Side-chain swaps in a minibinder against a gammaproteobacterial diguanylate cyclase

The binder covers a largely hydrophobic surface of its target, a diguanylate cyclase from Gammaproteobacteria, where several strands lie beside a helix and are bordered by loops. All structures and binding effects described here are computed, and none has been measured.

Target sequence: MQYVTTPPLSLIAIDLDHFKAINDQYNHQVGDAVLKEFVHLVQKLLRPSDLLSRTGGEEFAVLLPDTDLEEAGQIAERLRQRLEHCVLAVERQQIRVTISLGVAQYHHPNETIKDWFNSADTLLYRAKRNGRNRVEVEPH

Starting binder, 79 residues: DDDDDDDRRYIAFILAWAFRRARRNAGDLSISELAKEAIAILKRYLPGILEAIEKLRKKLDAEELRDLAKMAIEFVLNQ

Predicted structure:
């Protein structure tokens, strides 16, 4: 009997909560420093095989190879909790920021790449609508 | 409206990942061997990706293809 072994692949879409308010309350220099510290924190929590990239002004995506939906959800929740309990010391300020996250696994073979990315984005939007500072995971 | 731009970004992100992983797996590859390794990674993880890439390639001229490659490089550099 031959296994069909397409390894799991998951995606986390991330937005920094109320990032405009940080820029408005302080300035762009503080906002930029917050983004840099966010990236440093996330990179420390990710595996070497994972890819974090900025997809917009305050938007990020994480590609998780060899990671099913349950594992991806756990990683996303770990990121959320670490940032929630972290005080970012940036530009002589002490800043708390949270993130909202949407998590989707790529579903072979019937899902397109566009559908997969859109699922993560839709879940991210739902996390923001449902109060921010939360992970929304694709339903089974 | 601009579904092709969204497709380009998604594909650039996936290509960046596949190339980065190919380079890490094998280190000092020629460009030809790197491309073969990246294609193998794509086929393994995303069986339908090559079809999606081919559909996108048919829509792009040479300048647009260079822009796609630049996007993928940007994703790698925005580590």
């Amino acid at each position: 009997m031959q296994y069909v072994t397409t390894p799991p692949l998951s995606l986390i879409a991330i937005d920094l909560d109320h990032f405009k308010a940080i820029n408005d309350q302080y300035n762009h220099q503080v906002g930029d420093a917050v983004l840099k510290e966010f990236v440093h924190l996330v990179q420390k929590l990710l595996r070497p095989s994972d890819l974090l990239s900025r997809t917009g002004g305050e938007e990020f995506a994480v590609l998780l190879p060899d990671t099913d939906l349950e594992e991806a959800g756990q990683i996303a929740e770990r990121l959320r909790q670490r940032l929630e309990h972290c005080v970012l010391a940036v530009e002589r300020q002490q800043i708390r920021v949270t993130i909202s996250l949407g998590v989707a696994q790529y579903h072979h073979p019937n899902e397109t790449i566009k559908d997969w990315f859109n699922s993560a984005d839709t879940l991210l939007y739902r996390a923001k609508r449902n109060g921010r500072n939360r992970v929304e995971v694709e339903p089974h | 409206d601009d579904d092709d731009d969204d497709d380009r970004r998604y594909i650039a992100f996936i290509l960046a990942w596949a190339f980065r992983r190919a380079r890490r797996n094998a280190g000092d590859l020629s460009i030809s061997e790197l491309a073969k390794e990246a294609i193998a990674i794509l086929k393994r993880y995303l069986p339908g990706i090559l079809e999606a890439i081919e559909k996108l390639r048919k829509k792009l001229d040479a300048e647009e293809l260079r822009d796609l490659a630049k996007m993928a490089i940007e994703f790698v550099l925005n580590q």

The binder's first helix lays F13, I14 and W17 across a patch formed by target L51, L63 and F117. Binder Y45 and the loop after it meet the region around target P7, L9 and Y106. Each trial modifies the template, meaning the best design so far.

Trial 1. The swap is A52Q, in the binder's third helix, where alanine makes no lasting contact. Under A52Q, the predicted affinity moves upward. The glutamine rests against target T112 and hydrogen-bonds to the backbone of target I113, while binder Y10 and I14 also gain contact with I113. A longer polar side chain probably helps by reaching a backbone group that alanine cannot. The variant becomes the template.

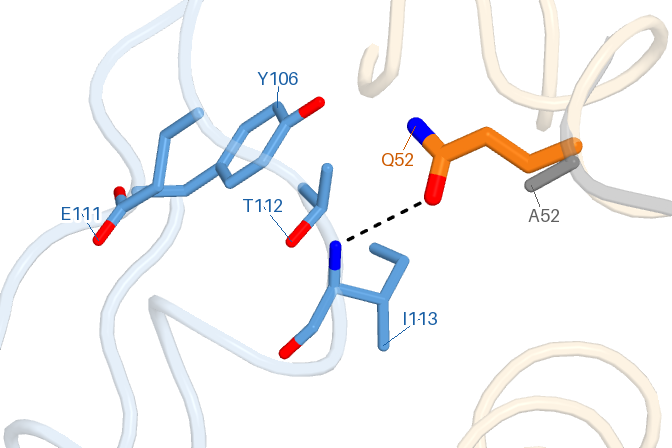
A52Q near target Y106, T112 and I113, with the old side chain gray, the new one orange and target residues blue. Throughout, dashed lines are the polar contacts of just the one model drawn; some don't hold up in repeat predictions, and the text doesn't count them.

Trial 2. R9L, R24W, L46F and Q52H enter together. Binder R9 grazes target T55, R24 meets target P48, L46 lies against target L9 and Y106, and Q52 holds its backbone hydrogen bond. In silico, the variant's affinity declines steeply relative to the template. F46 additionally reaches target I113 and W116, and W24 retains P48, but positions 9 and 52 disengage, and binder I14 loses target L63, W116 and F117. The bulkier ring may displace the first helix, although no single swap can be blamed.

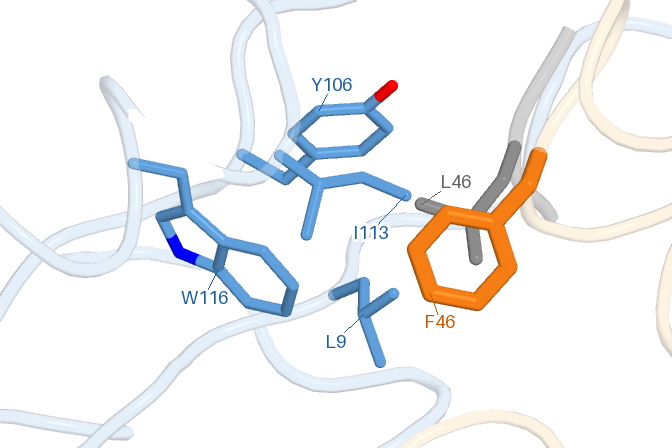
L46F with target L9, Y106, I113 and W116.

Trial 3. D7E and Y10A alter the first helix. Binder D7 only brushes target K114, whereas Y10 contacts target I113, K114 and F117 and hydrogen-bonds to N118. After these swaps, the predicted affinity is higher. A10 keeps only F117, but binder E7 and D3 now both lie against K114. Removing the ring may let the acidic residues approach this lysine, with glutamate adding reach, though the two effects are not separated. Both swaps join the template.

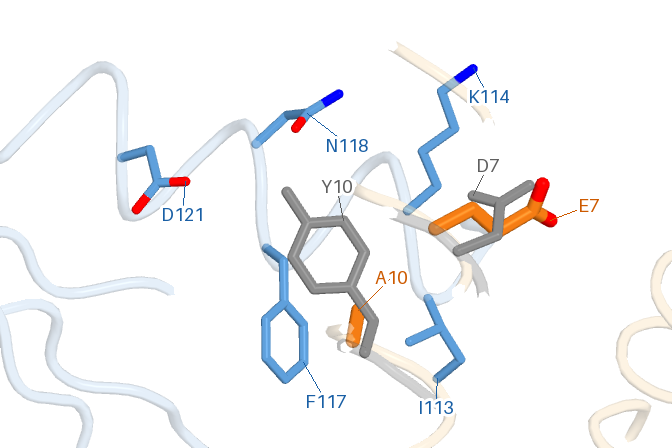
Y10A and D7E near target K114, F117 and N118.

Trial 4. L46E replaces the binder loop leucine that nestles among target L9, Y106 and I113. Grafting L46E onto the template greatly loosens its predicted grip on the target. The complex can no longer be modelled reliably. The likely cause is the cost of stripping water from a carboxylate in a nonpolar site.

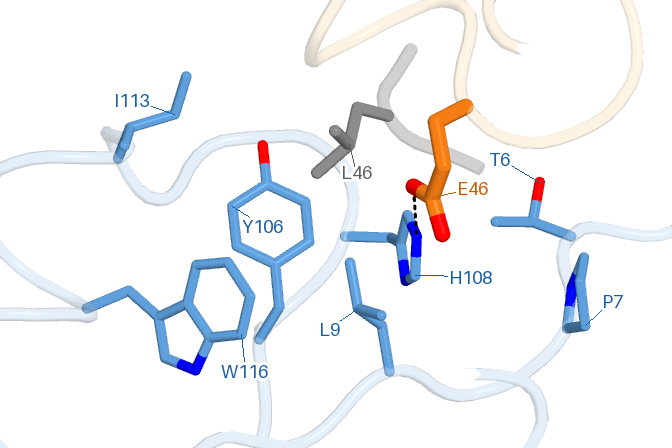
L46E with target residues including L9, Y106 and I113.

Trial 5. Consider N78G, in the binder's fourth helix, where asparagine has no persistent target contact. The swap tends to leave predicted binding alone. Glycine makes no contact either, so the position appears to lie outside the interface, and the template is kept.

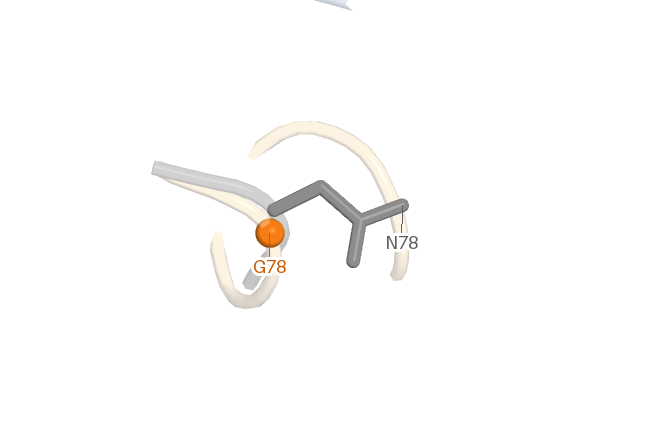
N78G, with no target residue close enough to be drawn.

Trial 6. R9K is paired with N78G, and neither original residue steadily engages the target in this template. If both are introduced, binding is predicted to stay about the same. Binder K9 skims target T55 and G78 stays clear. Keeping the charge while adding so faint a contact presumably changes little, and neither swap is retained.

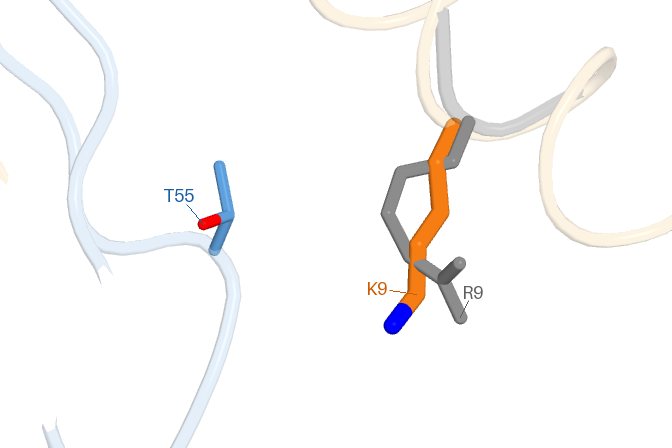
R9K beside target T55.

Trial 7. The swaps are E7H, Q52K, F75D and Q79K. Binder E7 contacts target K114, Q52 binds at target T112 and I113, F75 covers target S53, and Q79 grazes target Q43. Under this set, the predicted affinity moves sharply downward. H7 and K52 keep only marginal contact, the backbone hydrogen bond disappears, D75 and K79 disengage, and binder D3 leaves K114. The loss probably reflects several weakened sites, in unknown proportions.

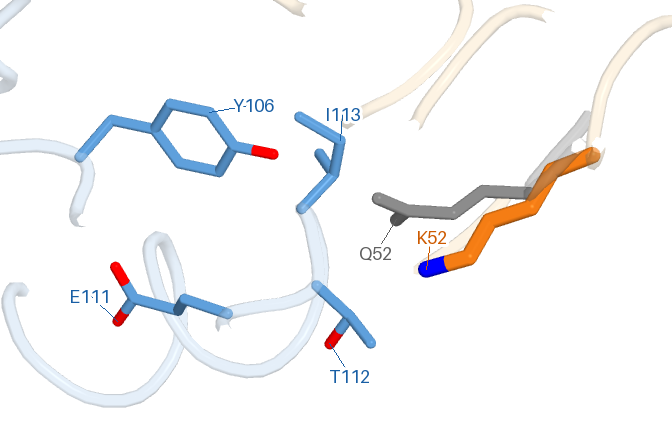
Q52K near target Y106, E111, T112 and I113.

Trial 8. R44H, P47S, I49Y and Q79N are combined. Binder R44 rests on target P7, P47 on target T6 and H108, and I49 on target I113, while Q79 brushes target Q43. In silico, affinity falls far below the template's. No dependable binding arrangement emerges. Losing the proline could relax the loop that presents binder L46, and tyrosine could crowd I113, but both ideas are conjecture.

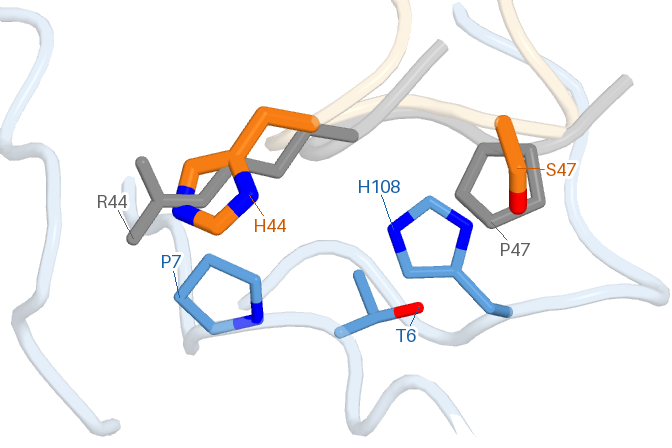
P47S and R44H with target T6, P7 and H108.

Trial 9. K70R exchanges a fourth-helix lysine that does not engage the target. After K70R, the predicted affinity is essentially the same. Arginine also stays clear, as might be expected of a charge-preserving swap away from the interface. It is not adopted.

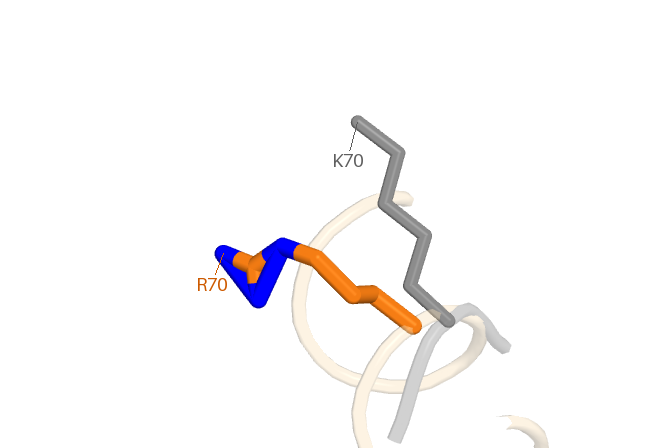
K70R, with no target residue within drawing range.

Trial 10. Q52E puts a charge on the binder residue that touches target T112 and hydrogen-bonds to the I113 backbone. Grafting it onto the template leaves the modelled grip about unchanged. Glutamate keeps both interactions and also leans on I113, suggesting that reach and a hydrogen-bond acceptor matter more here than neutrality. Binder R24 loses its hydrogen bond to the target P48 backbone without evident cost. The template keeps Q52.

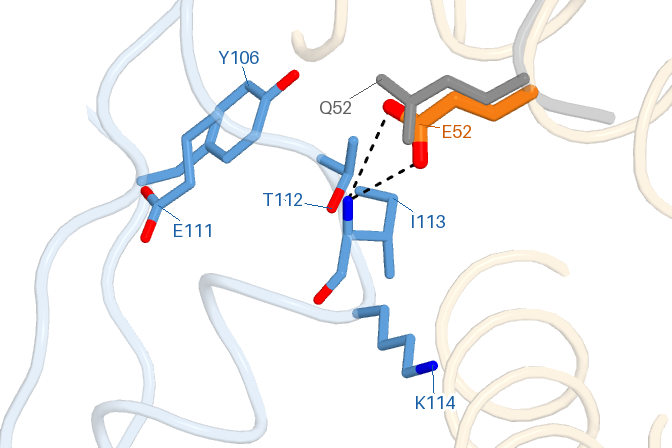
Q52E near target T112, I113 and K114.

Trial 11. Consider I11M, I14F, R24Y and N78H. Binder I11 grazes target I113, I14 sits among target L63, W116 and F117, R24 hydrogen-bonds to the target P48 backbone, and N78 is free. Together the swaps tend to worsen predicted binding severely. The binder has no trustworthy placement. An aromatic ring may be too large for the space I14 fills, though the other swaps could contribute.

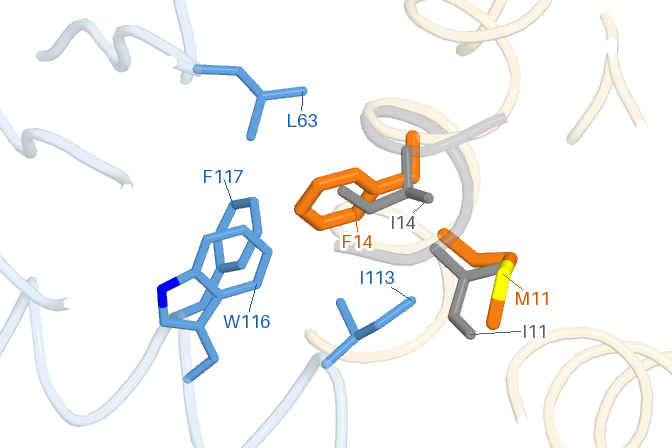
I14F and I11M with target L63, I113, W116 and F117.

Trial 12. R44K changes the second-helix arginine that lies against target P7. If it is introduced, binding is expected to stay about the same. Lysine preserves the contact, which probably needs a long aliphatic stem more than a guanidinium group. The template keeps R44.

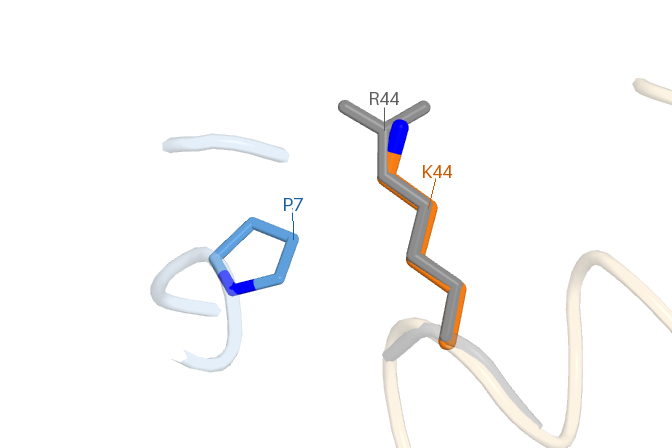
R44K beside target P7.

Trial 13. I14W accompanies Q52H, replacing the binder isoleucine among target L63, W116 and F117 and the glutamine bonded to target I113. Under this pair, the predicted affinity moves far downward. The modelled complex is too uncertain to assign contacts. Crowding at position 14 would agree with trial 11, but Q52H also features in the steep decline of trial 2, so either or both may be responsible.

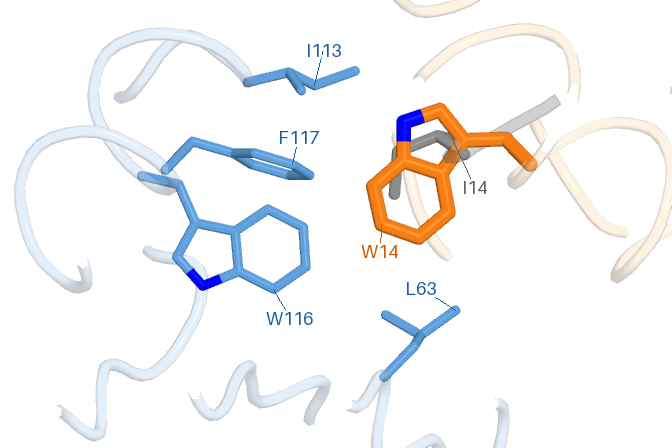
I14W among target L63, I113, W116 and F117.

Trial 14. I11S and R24H alter the first helix, where I11 lightly touches target I113 and R24 contacts target P48 and its backbone. In silico, the variant's affinity declines relative to the template. Neither new residue holds a contact. Binder E7 also loses target K114, and binder L46 loses I113. The smaller side chains may support the edges of the interface less well, although their separate effects are unknown.

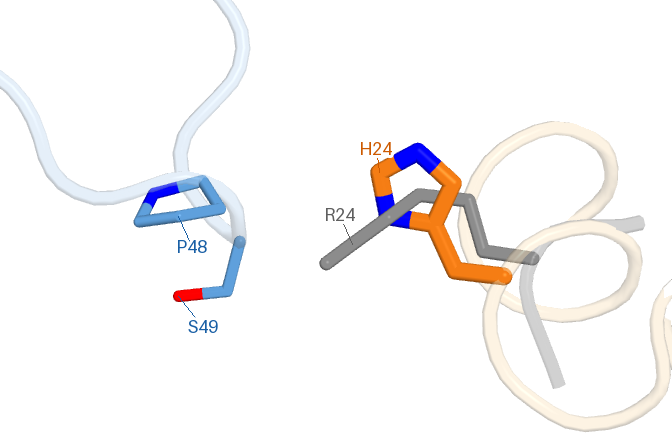
R24H near target P48 and S49.

Trial 15. K36R replaces a second-helix lysine with no lasting target contact. After K36R, the computed affinity is about the same. R36 remains off the interface. The hydrogen bond from binder R24 to target P48 again disappears, suggesting that it contributes little. The swap is not kept.

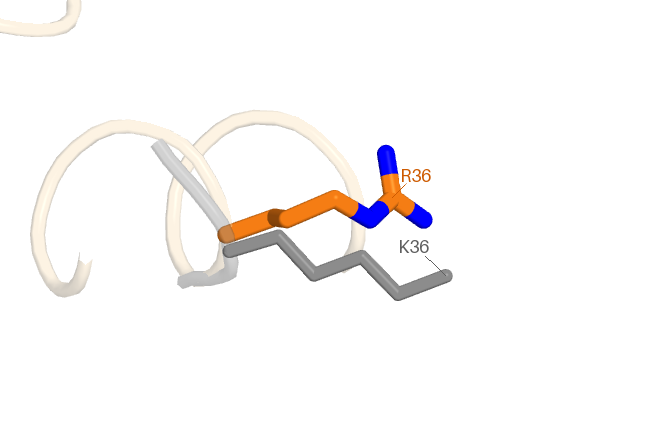
K36R, with no target residue near enough to show.

Trial 16. The swaps are R9K, R20K, L46I and I49A. Binder R9 has no steady partner, R20 contacts target L51 and hydrogen-bonds to the D50 backbone, L46 meets target L9, Y106 and I113, and I49 also touches I113. Grafting the set onto the template improves its predicted grip. I46 keeps the leucine's partners, while K20 and A49 make only faint contact. Binder K9 hydrogen-bonds to the target T55 backbone, F75 gains a backbone hydrogen bond with target S53, and Q52 settles against I113. Trimming side chains may let the binder seat more closely, but no swap is isolated, and R9K gave no gain in trial 6. All four are kept.

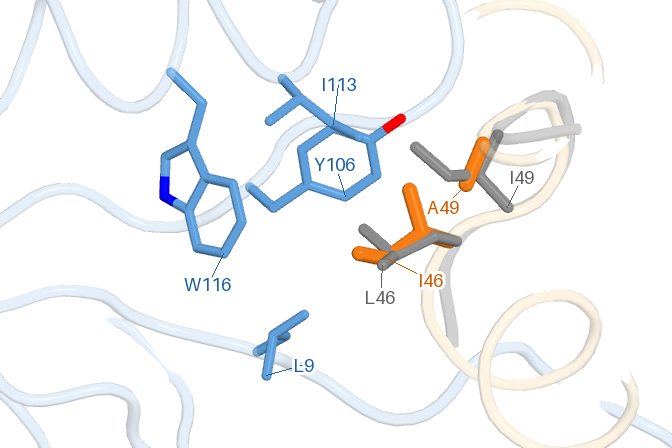
L46I and I49A with target L9, Y106, I113 and W116.

The best design overall comes from trial 16 and carries D7E, R9K, Y10A, R20K, L46I, I49A and A52Q. It is predicted to bind far better than the starting design, through a confidently modelled interface.

Final binder: DDDDDDERKAIAFILAWAFKRARRNAGDLSISELAKEAIAILKRYIPGALEQIEKLRKKLDAEELRDLAKMAIEFVLNQ

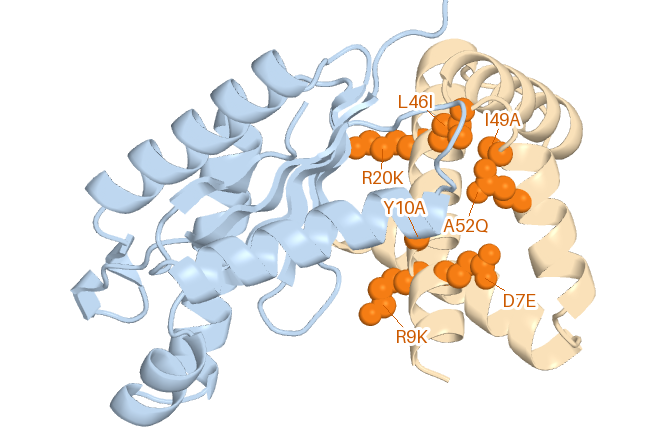
The final complex, with the target pale blue, the binder pale orange and side chains that differ from the start as orange spheres.

The predictions favor a hydrophobic center, with binder F13, I14 and W17 over target L51, L63 and F117, and leucine or isoleucine at binder position 46 against target L9, Y106 and I113. Binder F13, W17, Y45 and R21, which forms a salt bridge with target D66, are never varied, so their value is inferred from contacts alone. At the rim, the predictions favor glutamine or glutamate at binder position 52 for the target I113 backbone, acidic residues facing target K114, and a long basic side chain at 44. Small residues at 10 and 49 belong to combinations that improve predicted binding, while the swaps tried at 36, 70 and 78 make little difference. The clearest thing to avoid is a negative charge at 46. Aromatic rings at 14 or 46, histidine or lysine at 52, and loss of P47 or F75 are also suspect, although each is tested only alongside other swaps.